Side-chain replacements in a minibinder against a DUF3024 domain-containing protein

Target, from Chitinophagaceae: MCCGKSWVSHRYEQENLNECPFLFLQSMAFTSEQIDSITTLMDVYIAARRPPEHMRAQLDLGWRFDGLSLFIFEIRPQWNDHSVILHHDFAKATWVESKKQWNIYWHRASGKWQVYEPLQWAGNLQRFLLEVTKDPHHCFRG

Starting binder, 78 residues: QDEDDSFFDLEESLEIFLLFMFKNPDDSYELGEKLLIMILKNSDPDEREEIIKRVKSALKKQGKDHPKFIDRIDKVIQ

A model of the two together, with the target as the first chain:
Amino acid sequence: MCCGKSWVSHRYEQENLNECPFLFLQSMAFTSEQIDSITTLMDVYIAARRPPEHMRAQLDLGWRFDGLSLFIFEIRPQWNDHSVILHHDFAKATWVESKKQWNIYWHRASGKWQVYEPLQWAGNLQRFLLEVTKDPHHCFRG
Amino acid sequence: QDEDDSFFDLEESLEIFLLFMFKNPDDSYELGEKLLIMILKNSDPDEREEIIKRVKSALKKQGKDHPKFIDRIDKVIQ
């Protein structure tokens, strides 16, 4: 990505973003330092929360960015076709720059994302992760 | 809820670090080290020795104070 530039790139270079030696700031996206910090925290968190190795073929955990949203998901083979691997997003946090906060959502059975009423937002990602871990209302993994 | 305007929270990051360290085998702690470096980098320099002391004490209490990792912790802020 081009360091220090606003990312206003044309769409033709999407492949180059994946292979580019520099990190691009996507439109209202995180800085490279923020990305590194978030990635380190999330990798540690997932490693701490993954099931034991012998169970991971049946159930594992992952995380991803999508824009300013961060998702945590379960990884499972499809029950009737184990060659198909399913990701089930169960927790979401979206950064809102104007408020300097992460808005927190859980995934309803209907497929809709619902505001997590017990803790609708947090100023830092760590608070969100600890709430997901506790899951005191059984909303995330219930 | 009171906002913590910091993008980073020291105490909650330490809690996540310790969750990782308590669960994982000794030979997988490179990732934990990355998070500890991030925690120390985001703390005041005059607090770093106390943070390291807290980490060592917590690891020792849980039997996770492995010599190679303790040695690496001591080298993190040189």

The site is mostly helical, formed by target residues from Q34 to R49 and Q126 to L130, with nearby loops and the strand residues W95 and W102. The binder meets it with an N-terminal loop and two helices. All structures and binding outcomes here are computed predictions, and none comes from an experiment. Each trial makes one replacement in the working design, the best so far.

Trial 1 is L35→M, in binder helix 2. In this variant, predicted recognition of the target improves over the starting design. Leucine packs against target L41 and V44; methionine keeps both and adds T40. Its longer, flexible chain probably fits this largely nonpolar surface more fully. M35 enters the working design.

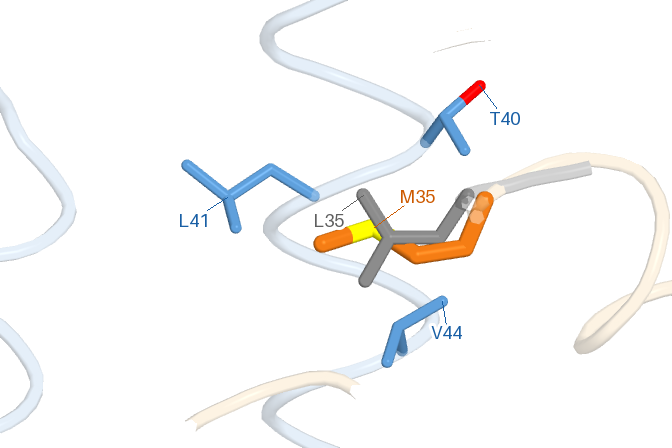
L35→M beside target T40, L41 and V44, with the old side chain gray, the new one orange and target residues blue. The close-ups each come from a single predicted structure, whose polar contacts are dashed; the text counts only contacts that most of the models share.

Trial 2, D2→N in the binder's N-terminal loop, makes predicted binding no different. Aspartate has no lasting contact, and the neutral asparagine only grazes target W121. D2 stays.

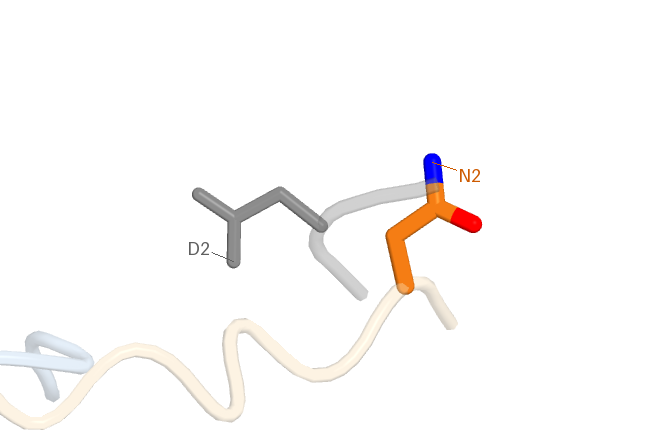
D2→N, with the old binder laid onto the new pose and no target residue close enough to draw.

Trial 3 compares M38→L, in helix 2, with the working design. Its predicted binding is equivalent. Both side chains rest on target S37 and T40, small polar residues that seem indifferent to the change in shape. M38 stays.

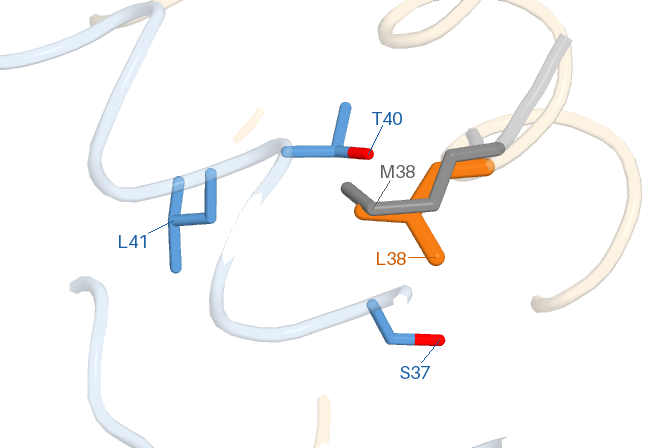
M38→L beside target S37, T40 and L41.

Trial 4 is L19→H, in helix 1. The modelled grip on the target neither tightens nor loosens. Leucine only brushes target A48 and L130, while histidine packs against A48 and hydrogen-bonds to R49. The new bond may merely repay the cost of drawing polar groups away from water. L19 stays.

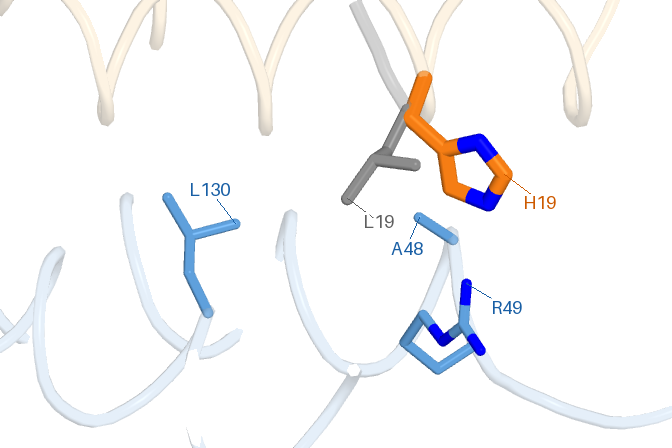
L19→H beside target A48, R49 and L130.

Trial 5, I16→H in helix 1, leaves the predicted hold on the target far looser. Isoleucine sits among target L41, Y45, Q126, L129 and L130, and histidine keeps only Y45. Binder E12 also loses target R127 and binder E15 loses L130, though L19 settles against A48. A flat, polar ring appears to be a poor filler for this hydrophobic pocket. I16 stays.

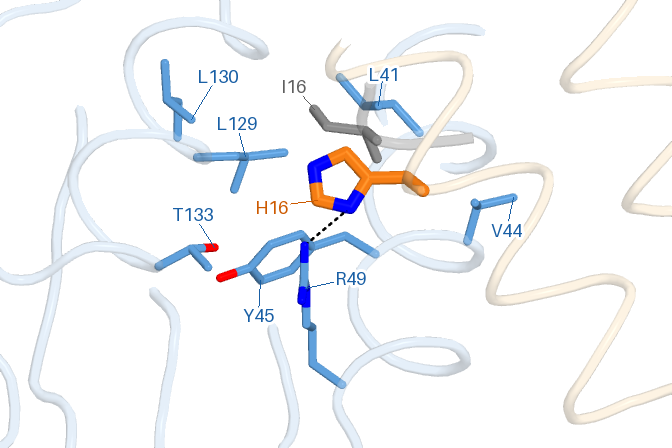
I16→H among target L41, V44, Y45, R49, L129, L130 and T133.

Trial 6 is M38→N, in helix 2. In this variant, predicted recognition equals that of the working design. Methionine's packing on target S37 and T40 gives way to glancing contact with these and D36. Since leucine and asparagine both serve, this packing probably contributes little. M38 stays.

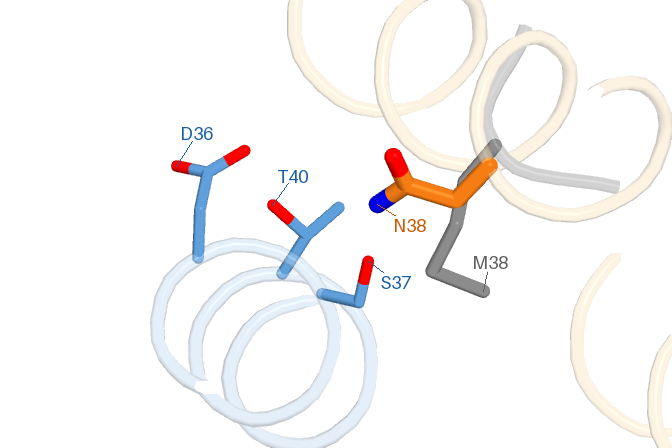
M38→N beside target D36, S37 and T40.

Trial 7, L19→I in helix 1, makes predicted binding weaker. Isoleucine packs on target A48, where leucine only skims A48 and L130. Elsewhere, binder F7 loses target F30 and Q34, and binder E15 loses L130. Unlike leucine and the tolerated histidine, isoleucine branches right next to the backbone, which may disturb how the helix sits. L19 stays.

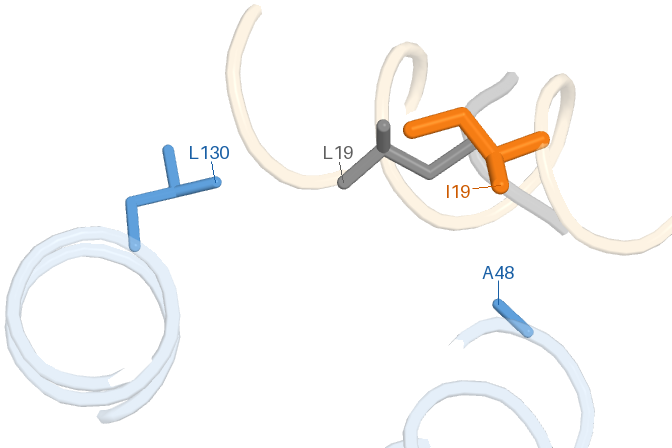
L19→I beside target A48 and L130.

Trial 8 compares E12→L, in helix 1, with the working design. Its predicted binding is better. Both residues pack against target Q126, R127 and L130, but leucine brings no charge, so it likely suits L130 and the nonpolar stems of the other side chains better. Binder S6 also gains a backbone hydrogen bond to target N124, while binder M38 leaves T40. L12 joins M35 in the working design.

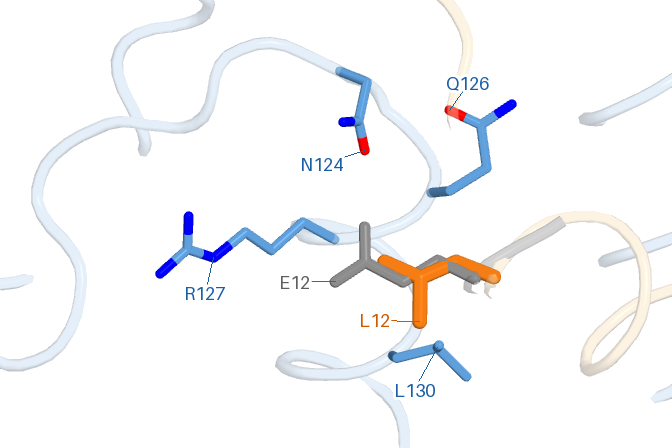
E12→L beside target N124, Q126, R127 and L130.

Trial 9 is M35→V, in helix 2. The modelled grip loosens greatly. Valine still touches target T40 and V44 but falls short of L41, which both leucine and methionine reach. That suggests length matters here, and valine is also less suited to helices. The bond from binder S6 to target N124 disappears, though binder F7 gains W102. M35 stays.

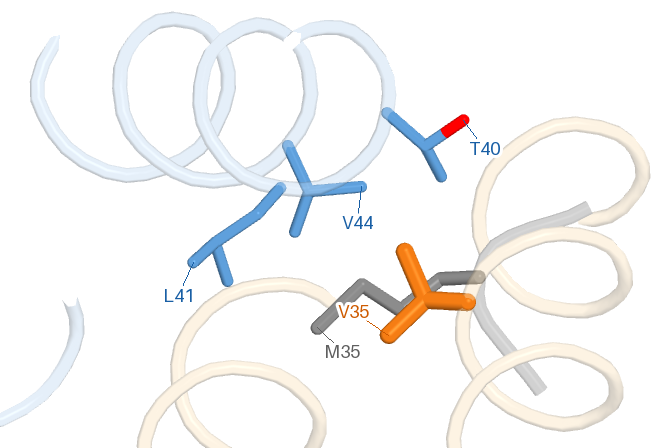
M35→V beside target T40, L41 and V44.

Trial 10, D9→E in the N-terminal loop, leaves the predicted hold as it was. Aspartate grazes target N124 and Q126, and the longer glutamate packs on N124. Binder I16 gains target V44, and binder K34 forms a salt bridge with D36. Against that, binder S6 loses its bond to N124 and F7 loses target F30 and Q34, so the changes may cancel. D9 stays.

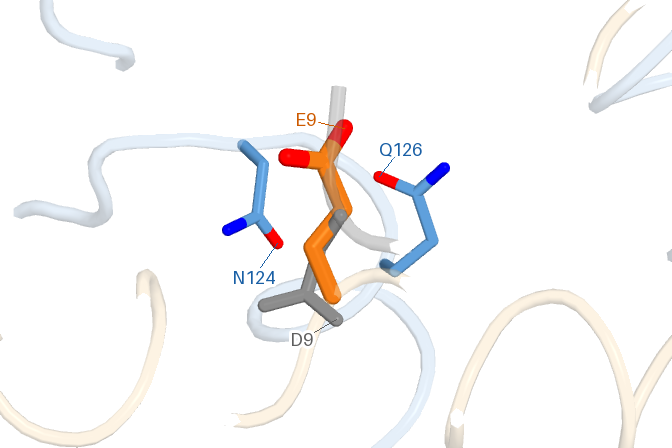
D9→E beside target N124 and Q126.

Trial 11 is F20→Y, in helix 1. In this variant, predicted recognition matches that of the working design. Either ring lies on target V44 and A47, and the added hydroxyl finds no evident partner. F20 stays.

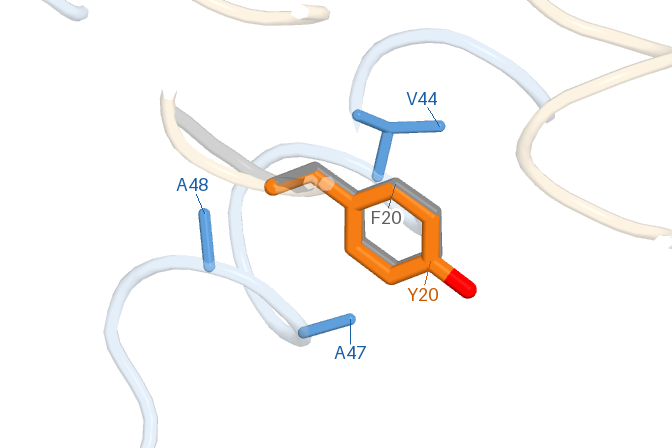
F20→Y beside target V44, A47 and A48.

Trial 12, Q1→L at the binder's N-terminus, makes predicted binding no different. Neither residue stays in contact with the target, so the added hydrophobicity has nothing to act on. Q1 stays.

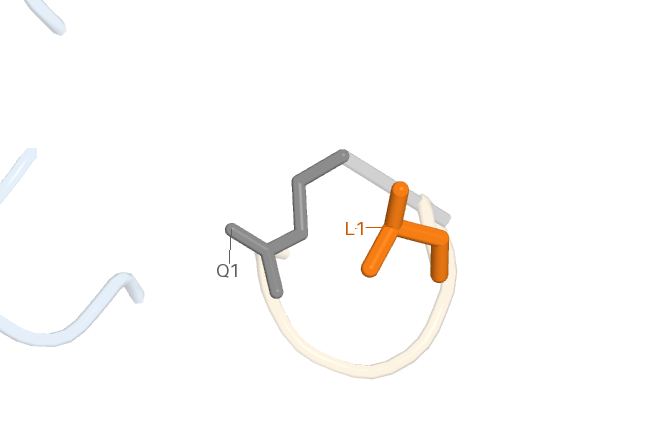
Q1→L, with the old binder laid onto the new pose and no target residue within drawing range.

Trial 13 compares D4→S, in the same loop, with the working design. Its predicted binding is equivalent. Aspartate only brushes target N124 and serine makes no steady contact, so little is given up. D4 stays.

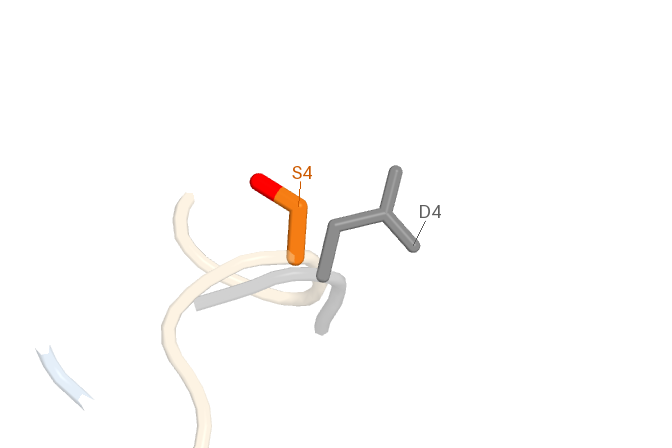
D4→S, with no target residue near enough to draw.

Trial 14 is K23→M, in helix 1. The modelled grip is neither tighter nor looser. Lysine packs on target A48 and hydrogen-bonds to the backbone of A48 and R50; methionine keeps only the packing. Binder Q1 gains a bond to the backbone of target W121, and binder I16 loses Y45. The lysine's bonds seem dispensable, perhaps because water competes for them. K23 stays.

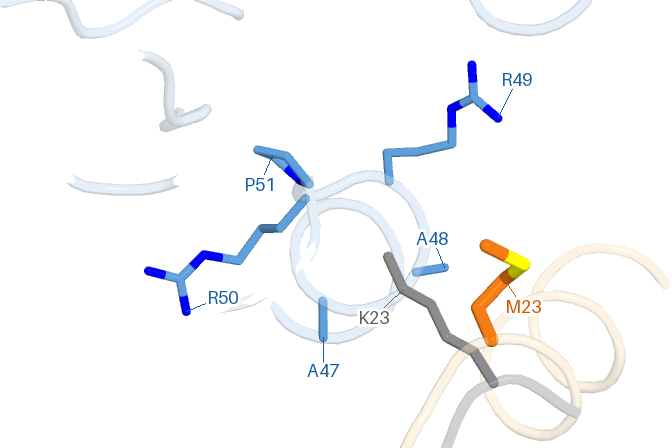
K23→M beside target A47, A48, R49, R50 and P51.

Trial 15, L12→M in helix 1, leaves the predicted hold tighter. The partners are still target Q126, R127 and L130, so the contacts alone do not explain the gain. Methionine is uncharged like leucine but unbranched, and may mould to this surface more closely. M12 enters the working design alongside M35.

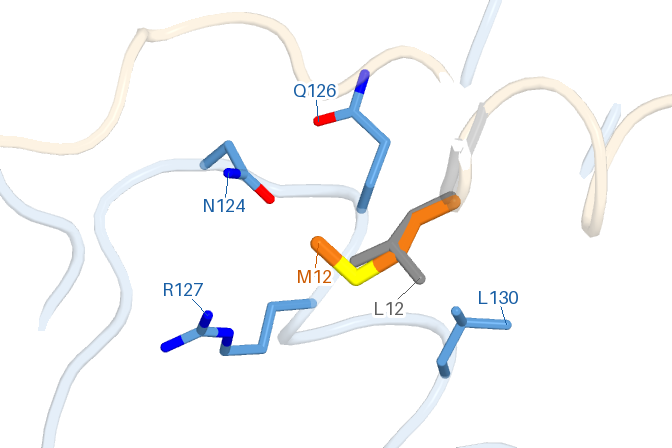
L12→M beside target N124, Q126, R127 and L130.

Trial 16 is F8→E, in the N-terminal loop. In this variant, predicted recognition is poorer than in the working design. Phenylalanine grazes target N124 and Q126, whereas glutamate forms a salt bridge with R127. Binder S6 loses its bond to N124, and F7 loses target F30 and Q34. The bridge may pull the loop out of place, but D9→E loses the same contacts without a net cost, so the cause is uncertain. F8 stays.

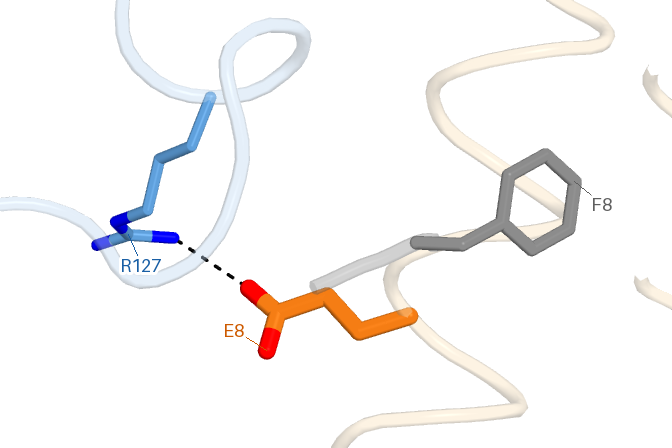
F8→E beside target R127, with the old binder laid onto the new pose.

Trial 17, F20→Y again but now with M12 present, makes predicted binding no different. Both rings cover target V44, A47 and A48, and the hydroxyl again seems to add nothing. F20 stays.

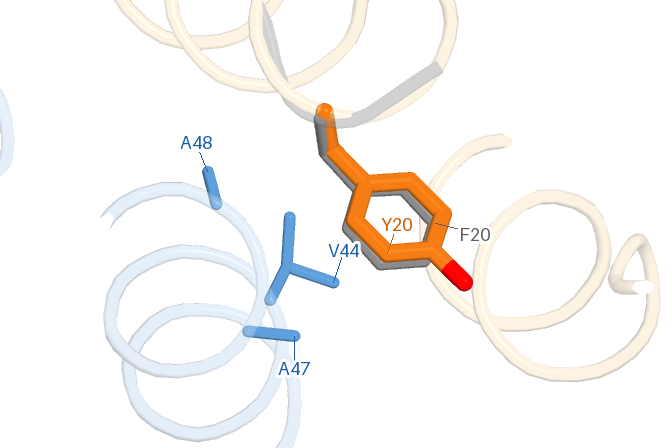
F20→Y beside target V44, A47 and A48.

The best design overall is that of trial 15, which differs from the start by L35→M and E12→M, the latter by way of leucine. Its predicted binding is far better than the starting binder's, and its interface is modelled with confidence.

Final binder: QDEDDSFFDLEMSLEIFLLFMFKNPDDSYELGEKMLIMILKNSDPDEREEIIKRVKSALKKQGKDHPKFIDRIDKVIQ

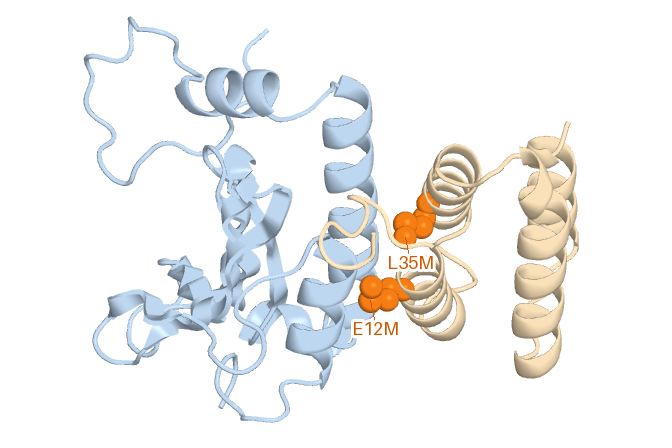
The final complex, target pale blue and binder pale orange, with side chains that differ from the start as orange spheres.

The predictions favor nonpolar side chains that fit closely against the target's helices. Binder position 16 does well with isoleucine in the pocket of target L41, Y45, L129 and L130. Position 35 needs enough length to reach target L41, with methionine ahead of leucine and valine far behind. Position 12, against target Q126, R127 and L130, prefers methionine to leucine, and leucine to glutamate. Either phenylalanine or tyrosine at 20 covers target V44, A47 and A48. Binder F7 lies against target F30, Q34, I38 and W95, though no trial tests it directly.

The predictions disfavor histidine at 16, valine at 35, isoleucine at 19 and glutamate at 8, while binder positions 1, 2, 4, 9, 23 and 38 tolerate the replacements tried. A new hydrogen bond or salt bridge is no assurance of progress on this target, where the predicted gains come from refining side chains that already pack against it.